The starting design was a 119-residue nanobody (VHH), modelled against a RadC-like JAB domain-containing protein from Sphingobacterium, with all three CDRs resting on a site formed mainly by a loop and a helical stretch.

Target sequence: MKNVANNLAQNKKQMAFANELALTYKKTEILADHQYHCINSSKKVAGLLRNIWDLDDLEIRESFYLLCFSSQLNLLGFQIVAKGGLDAVVVDLRILFSTALLCKSCSIVVAHNHPSGTLKPSGADRELTTKICEAGNLFDIRLNDHIILTADSYFSFRDEGLL

Starting design: EVQLVESGGGLVQPGGSLTLSCAASGFDRRFNYMAWYRQAPGKKRELVAGIYADGNIEYMDSVKGRFTISRDNAKNSVYLQMNSLRAEDTAVYYCAAISYRHGREEEYWGQGTLVTVSS

Structure prediction before any mutation:
Amino acid sequence: MKNVANNLAQNKKQMAFANELALTYKKTEILADHQYHCINSSKKVAGLLRNIWDLDDLEIRESFYLLCFSSQLNLLGFQIVAKGGLDAVVVDLRILFSTALLCKSCSIVVAHNHPSGTLKPSGADRELTTKICEAGNLFDIRLNDHIILTADSYFSFRDEGLL
Amino acid sequence: EVQLVESGGGLVQPGGSLTLSCAASGFDRRFNYMAWYRQAPGKKRELVAGIYADGNIEYMDSVKGRFTISRDNAKNSVYLQMNSLRAEDTAVYYCAAISYRHGREEEYWGQGTLVTVSS
Repeated sequence: MKNVANNLAQNKKQMAFANELALTYKKTEILADHQYHCINSSKKVAGLLRNIWDLDDLEIRESFYLLCFSSQLNLLGFQIVAKGGLDAVVVDLRILFSTALLCKSCSIVVAHNHPSGTLKPSGADRELTTKICEAGNLFDIRLNDHIILTADSYFSFRDEGLL
Repeated sequence: EVQLVESGGGLVQPGGSLTLSCAASGFDRRFNYMAWYRQAPGKKRELVAGIYADGNIEYMDSVKGRFTISRDNAKNSVYLQMNSLRAEDTAVYYCAAISYRHGREEEYWGQGTLVTVSS
């Protein structure tokens, strides 16, 4: 597994109150390096998501995931950005992009599930996708796709022309 | 408490077959990945076969075509059909599983079942 985190490029020095910030990766065996190279289709992304998702939650509550990719579309890492109840989750873009930036992502994919099984994005889903895309463009981090995952299927914003 | 329990090991002659089984108990959730590992005396534990939630399957090179991994989602079980067994397949075989729970990867191991391939 090659998802190796570097410490922050620079320590932020504060006099008597100095804090050193650090970032580390938790290595996972399920994301073996040779299995998540060239993730260049929605089908491959959806399969990857099923391998890392809390599968019992797919039909119960919404979660929001971030996948971070290199320029060759190799998976650098992932993060569960938010978990909600039966209602929609609240996504904090500051948390999402701090992870994406610290991973040195060239591109990202975001995903959430619909416990109901509905494969249609809501207005809120589309609005959030637009915000993530716009913010990513400012950082030169491309949003490659937004996946809606259900127990049996998935919806891809990219495949359906919504990105 | 989650427990993985292997069964089906034993003594078999070269060219023979065995089926290993692994059942999860104390756990009503599905696993994101299930696998068989083996460890021969004095050697490092090595992946034999793995099966992902998306249906993808991996085999180590030396067992391809001879071993078949499968899983039964209803029983939360994983199986290893071992055919054309060779002396080099002699090892303790361990069942392993990974699930993501509470935002963390959780890893589970069985106690192992011995497979001996000998005349």

Numbering is sequential along each chain and follows no antibody scheme. In CDR1, R29 formed a salt bridge with target D56, and N32 hydrogen-bonded to the backbone of target R50, N51 and W53. CDR2 gathered around target N51, while binder Y33, Y52, I98 and Y100 surrounded target I30. All structures and binding outcomes described here were computed, and none was measured in a laboratory.

The first mutant, Y to E at position 52 with Y to D at position 100, ranked lower than the start. Binder Y52 had lain against target I30, Q35 and N51, and Y100 against target I30, I52 and F78. No reliable pose emerged, but carboxylates probably suited these partly nonpolar surfaces poorly.

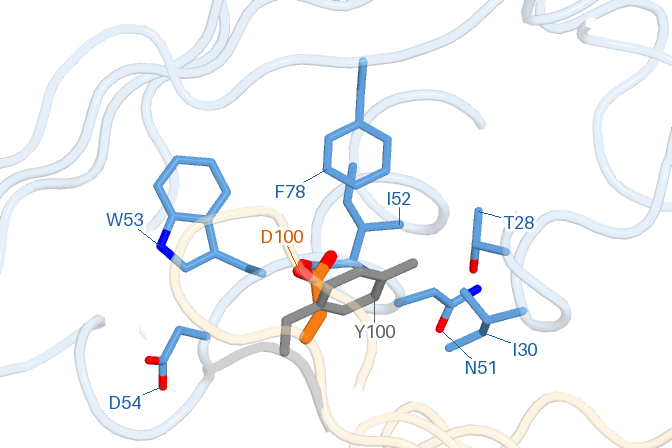
Y to D at position 100, overlaid on the earlier pose near target T28, I30, I52 and F78, with the old side chain gray, the new one orange and target residues blue. Only one of the repeated predictions is pictured each time, with dashes for its possible hydrogen bonds; some don't hold up in repeat predictions, and the text doesn't count them.

Y to N at position 52 with E to S at position 58 underperformed in silico. Binder E58 had only grazed target H34 and Q35, so loss of the ring at 52 was the likelier cause, although the mutant could not be placed with confidence.

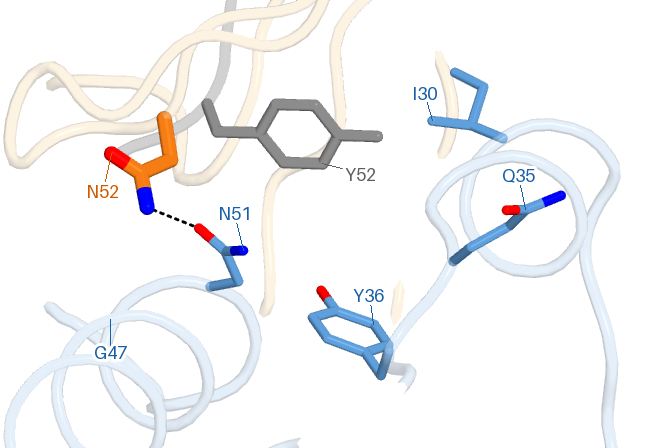
Y to N at position 52, with target I30, Q35 and N51.

Y to A at position 33 with Y to F at position 52 increased predicted affinity, making this mutant the incumbent, the design on which further swaps were built. Both positions left target I30: A33 just reached target L31, and F52, lacking the hydroxyl that had bonded to target Q35, settled against L31, H34 and N51. Binder Y37 gained a hydrogen bond to the target L31 backbone, while E58 met target H34 and E107 met target I30. Reduced bulk may have let the target loop reseat, though neither swap was tested alone.

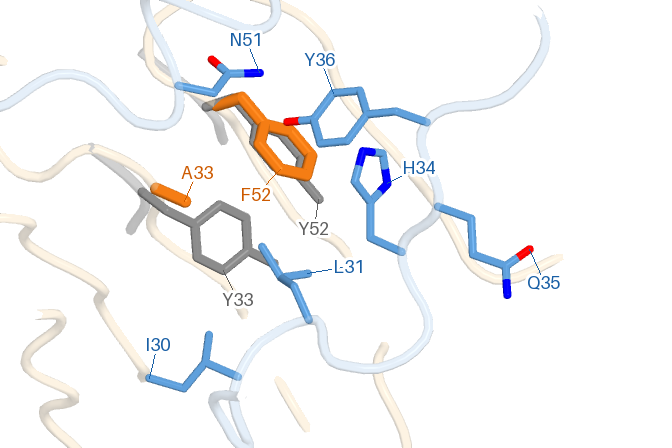
Y to A at position 33 and Y to F at position 52, with target I30, L31, H34 and N51.

R to L at position 29 with N to S at position 32 ranked far lower than the new incumbent. The pose became uncertain. Leucine could not keep the salt bridge to target D56, and serine was probably too short to span the backbone of target N51 and W53.

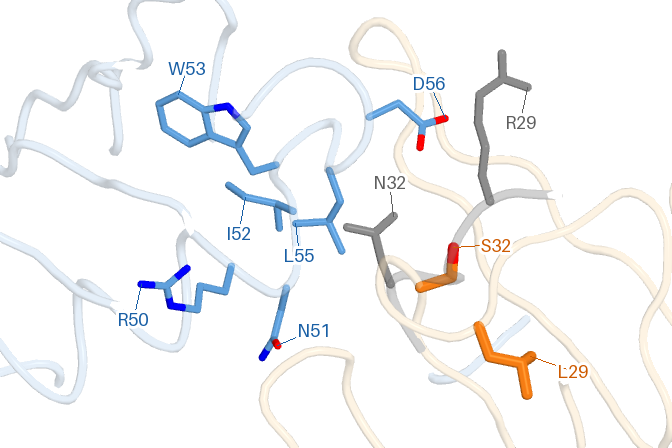
R to L at position 29 and N to S at position 32, overlaid on the earlier pose near target N51, W53 and D56.

N to D at position 32 with Y to D at position 108 was computed to be strongly unfavorable, and gave no dependable pose. Binder Y108 had scarcely touched target I30, which pointed toward position 32. Aspartate resembles asparagine in shape but lacks the amide hydrogens that bond to backbone carbonyls.

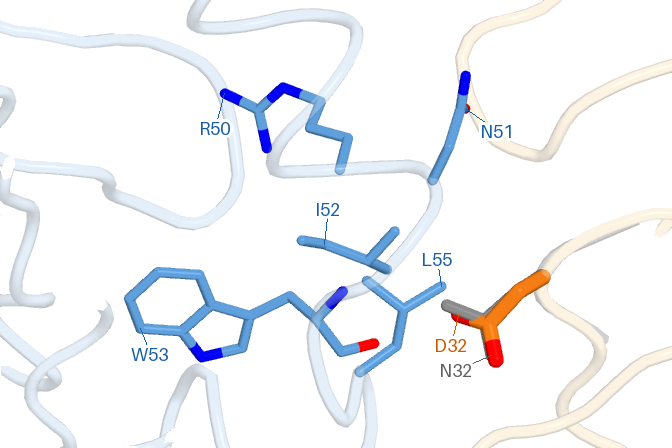
N to D at position 32, overlaid on the earlier pose near target N51, W53 and L55.

With R to Q at position 30 and R to Y at position 101, predicted affinity decreased sharply. Binder R30 had leaned on target L55, and R101 had brushed target D54 and D56. Removing two positive charges near this acidic patch may have mattered, but no trustworthy pose was available to confirm it.

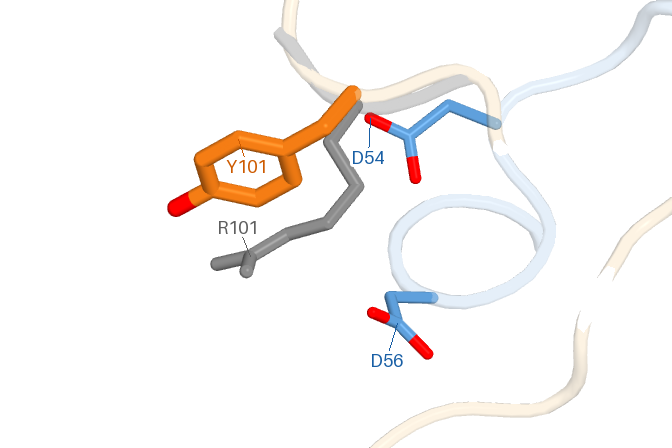
R to Y at position 101, overlaid on the earlier pose near target D54 and D56.

N to S at position 32 with F to Y at position 52 underperformed badly in silico, leaving the placement unresolved. Serine presumably gave up the amide's bonds to the target backbone, and the restored hydroxyl may have fitted poorly beside target L31 and H34.

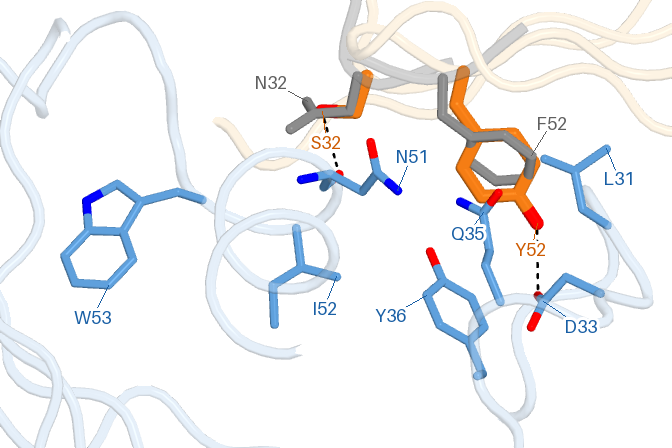
N to S at position 32 and F to Y at position 52, with target L31, Q35, N51 and W53.

N to A at position 32 with Y to W at position 100 ranked far lower and had no convincing pose. Alanine offered no side-chain hydrogen bonds, and tryptophan may have been too large for the space Y100 occupied against target I52 and F78.

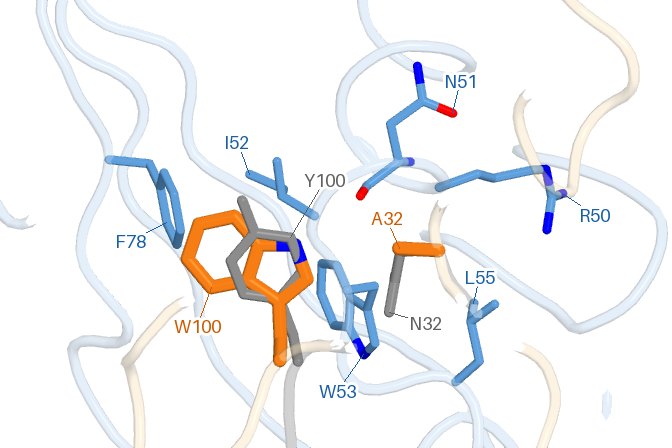
N to A at position 32 and Y to W at position 100, overlaid on the earlier pose near target N51, I52 and F78.

R to L at position 29 with H to R at position 102 greatly decreased predicted affinity. In the incumbent, R29 paired with target D56 and the H102 backbone bonded to target D54. Losing the salt bridge was a plausible cause, but the pose was uncertain and the two effects could not be separated.

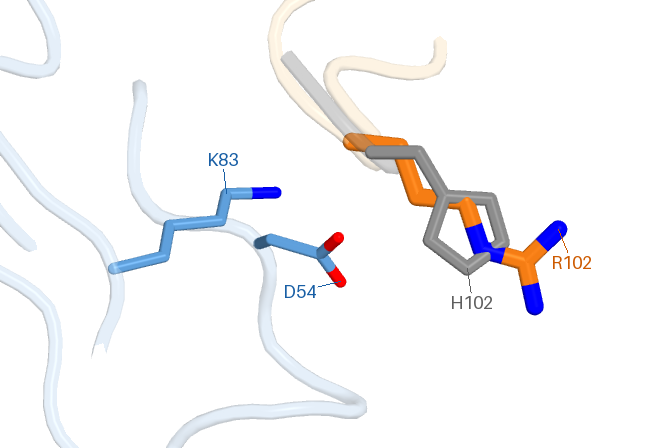
H to R at position 102, overlaid on the earlier pose near target D54 and K83.

E to A at position 105 was computed to be strongly favorable and was carried forward. The glutamate had rested on target T28, which alanine hardly reached, and binder E107 gained a hydrogen bond to the target I30 backbone. Removing a long acidic side chain near target E29 may have let CDR3 lie closer along that loop.

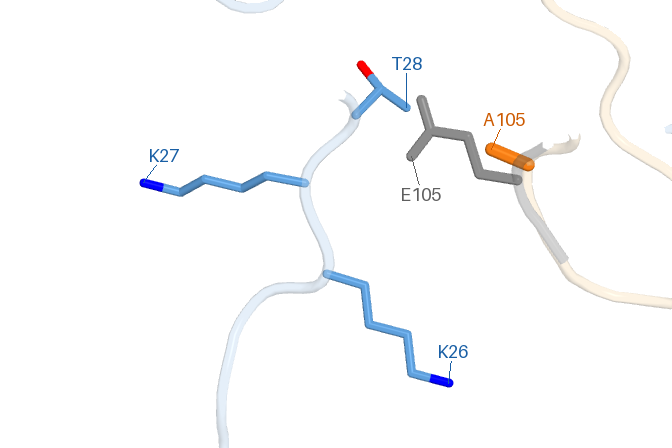
E to A at position 105, with target K26, K27 and T28.

D to T at position 28 with R to N at position 104 outperformed the incumbent in silico and replaced it. Binder position 28 made no lasting contact before or after. N104 hydrogen-bonded to target K26, whereas arginine had found no steady partner, suggesting that a neutral amide better suited the lysine. Either swap could have contributed.

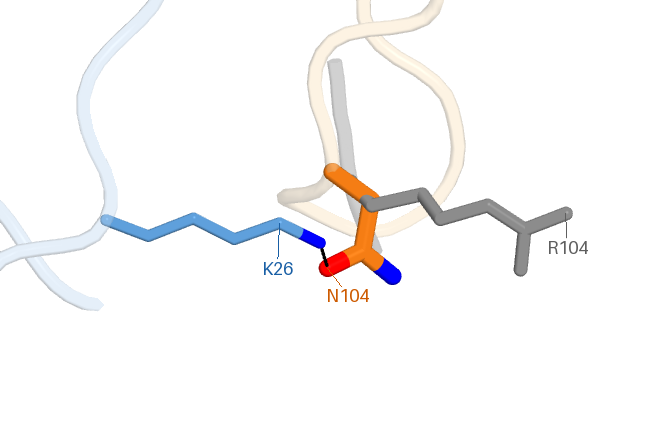
R to N at position 104, with target K26.

N to Q at position 32 with Y to K at position 100 ranked far lower. The longer Q32 kept the bond to the target W53 backbone but lost those to R50 and N51. K100 stayed on target I52 and reached W53, D54 and L55 but left F78, and these new contacts apparently did not make up for the losses.

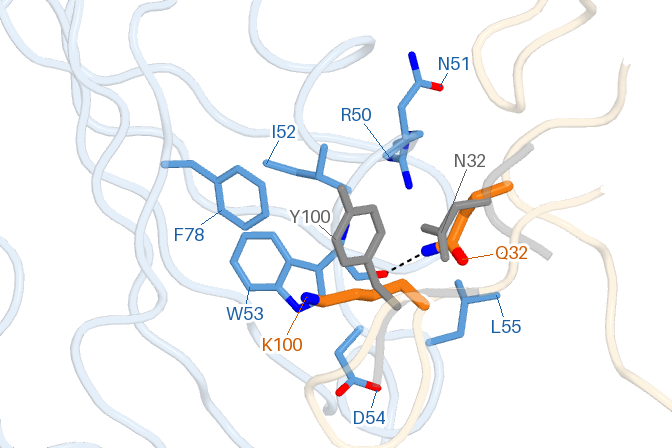
N to Q at position 32 and Y to K at position 100, with target R50, N51, I52, W53 and F78.

Swapping I to W at position 98 and H to Q at position 102 decreased predicted affinity steeply. W98 covered target I30 and L31, but binder Y37 and L47 lost contacts with L31, and A96 with I30, as if the indole had crowded them out. Q102 lost the backbone bond to target D54. Gains elsewhere, from binder R30 to target E59 and from Y100 to target I30 and N51, did not compensate.

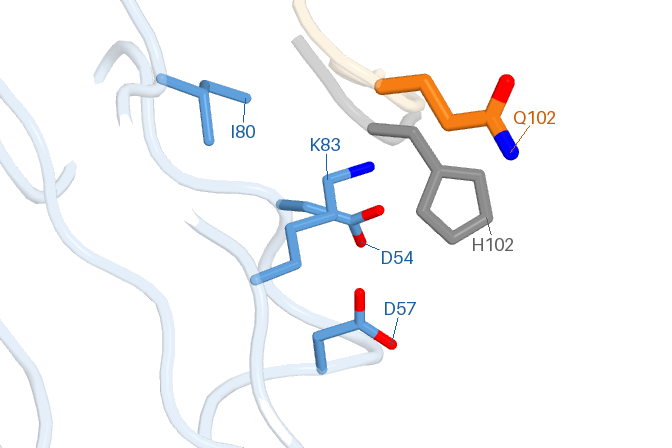
H to Q at position 102, with target D54, I80 and K83.

N to A at position 32 with H to S at position 102 was computed to be highly unfavorable. No reliable pose was found. Serine could in principle have kept a backbone bond to target D54, so the missing amide at 32 seemed the likelier cause.

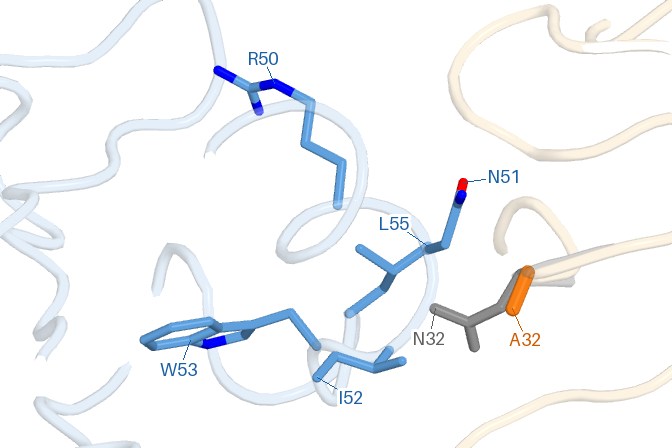
N to A at position 32, with target R50, N51 and W53.

Y to L at position 108 left predicted affinity essentially unchanged, and the incumbent stayed. Both side chains only skimmed target I30, consistent with a peripheral position.

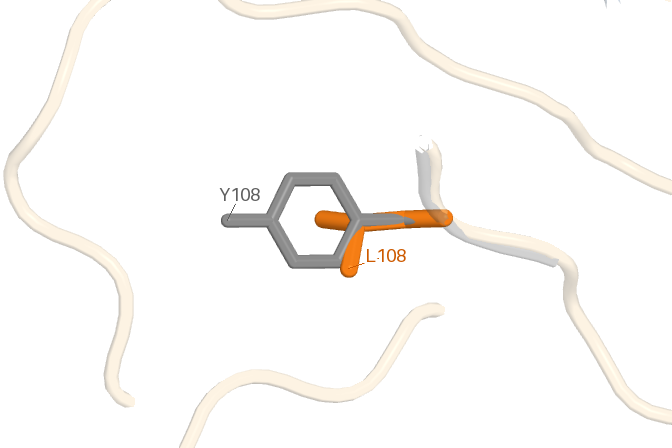
Y to L at position 108, with no target residue near enough to draw.

N to Y at position 32 with D to S at position 54 underperformed by a wide margin in silico and could not be confidently placed. A bulky ring probably did not fit the asparagine's niche, and serine may have weakened the contacts of binder D54 with target G47 and N51.

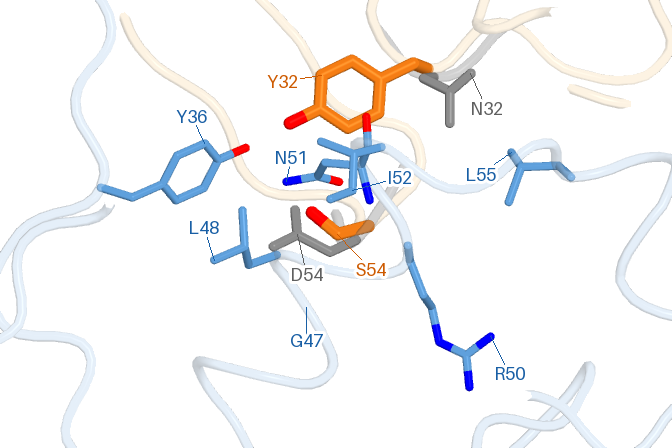
N to Y at position 32 and D to S at position 54, overlaid on the earlier pose near target G47, R50, N51 and L55.

R to L at position 30 with R to K at position 101 ranked about level and was not kept. L30 preserved the packing against target L55, and K101 formed a salt bridge with target D56, without a net predicted gain.

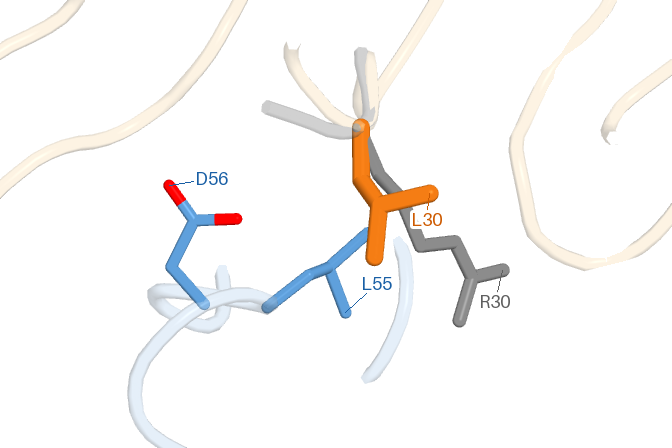
R to L at position 30, with target L55 and D56.

The best design overall carried T28, A33, F52, N104 and A105. It ranked far higher than the start, and its interface was predicted with confidence.

Final design: EVQLVESGGGLVQPGGSLTLSCAASGFTRRFNAMAWYRQAPGKKRELVAGIFADGNIEYMDSVKGRFTISRDNAKNSVYLQMNSLRAEDTAVYYCAAISYRHGNAEEYWGQGTLVTVSS

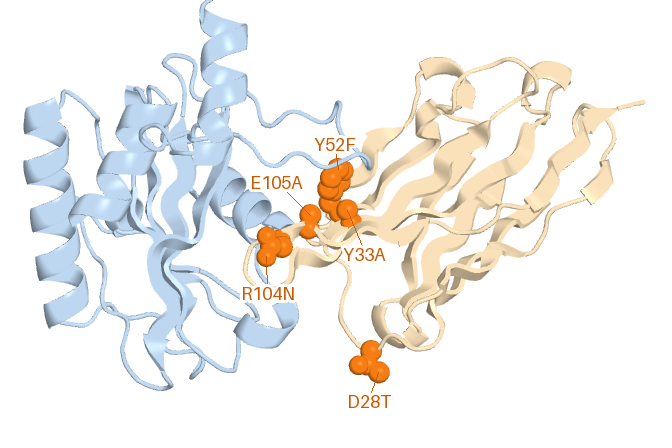
The final complex, with the target pale blue, the binder pale orange and side chains that differ from the start as orange spheres.

Against this target, the predictions favored asparagine at binder position 32, bonded to the backbone of target R50, N51 and W53. Every mutant that replaced it ranked far lower, though each carried a second swap. With the same caveat, they favored R29 facing target D54 and D56, phenylalanine at 52 paired with a small residue at 33, and Y100 on target I52 and F78. Along the target loop, they favored a small side chain at 105, with binder E107 bonded to the target backbone and Y37, L47, A96 and I98 enclosing target I30 and L31, and possibly an amide at 104 beside target K26. Binder positions 30 and 108 tolerated leucine, and 101 tolerated lysine. The predictions argued against charged replacements for the aromatics at 52 and 100, tryptophan at 98 or 100, and stripping positive charge from position 29 or from 30 and 101 together.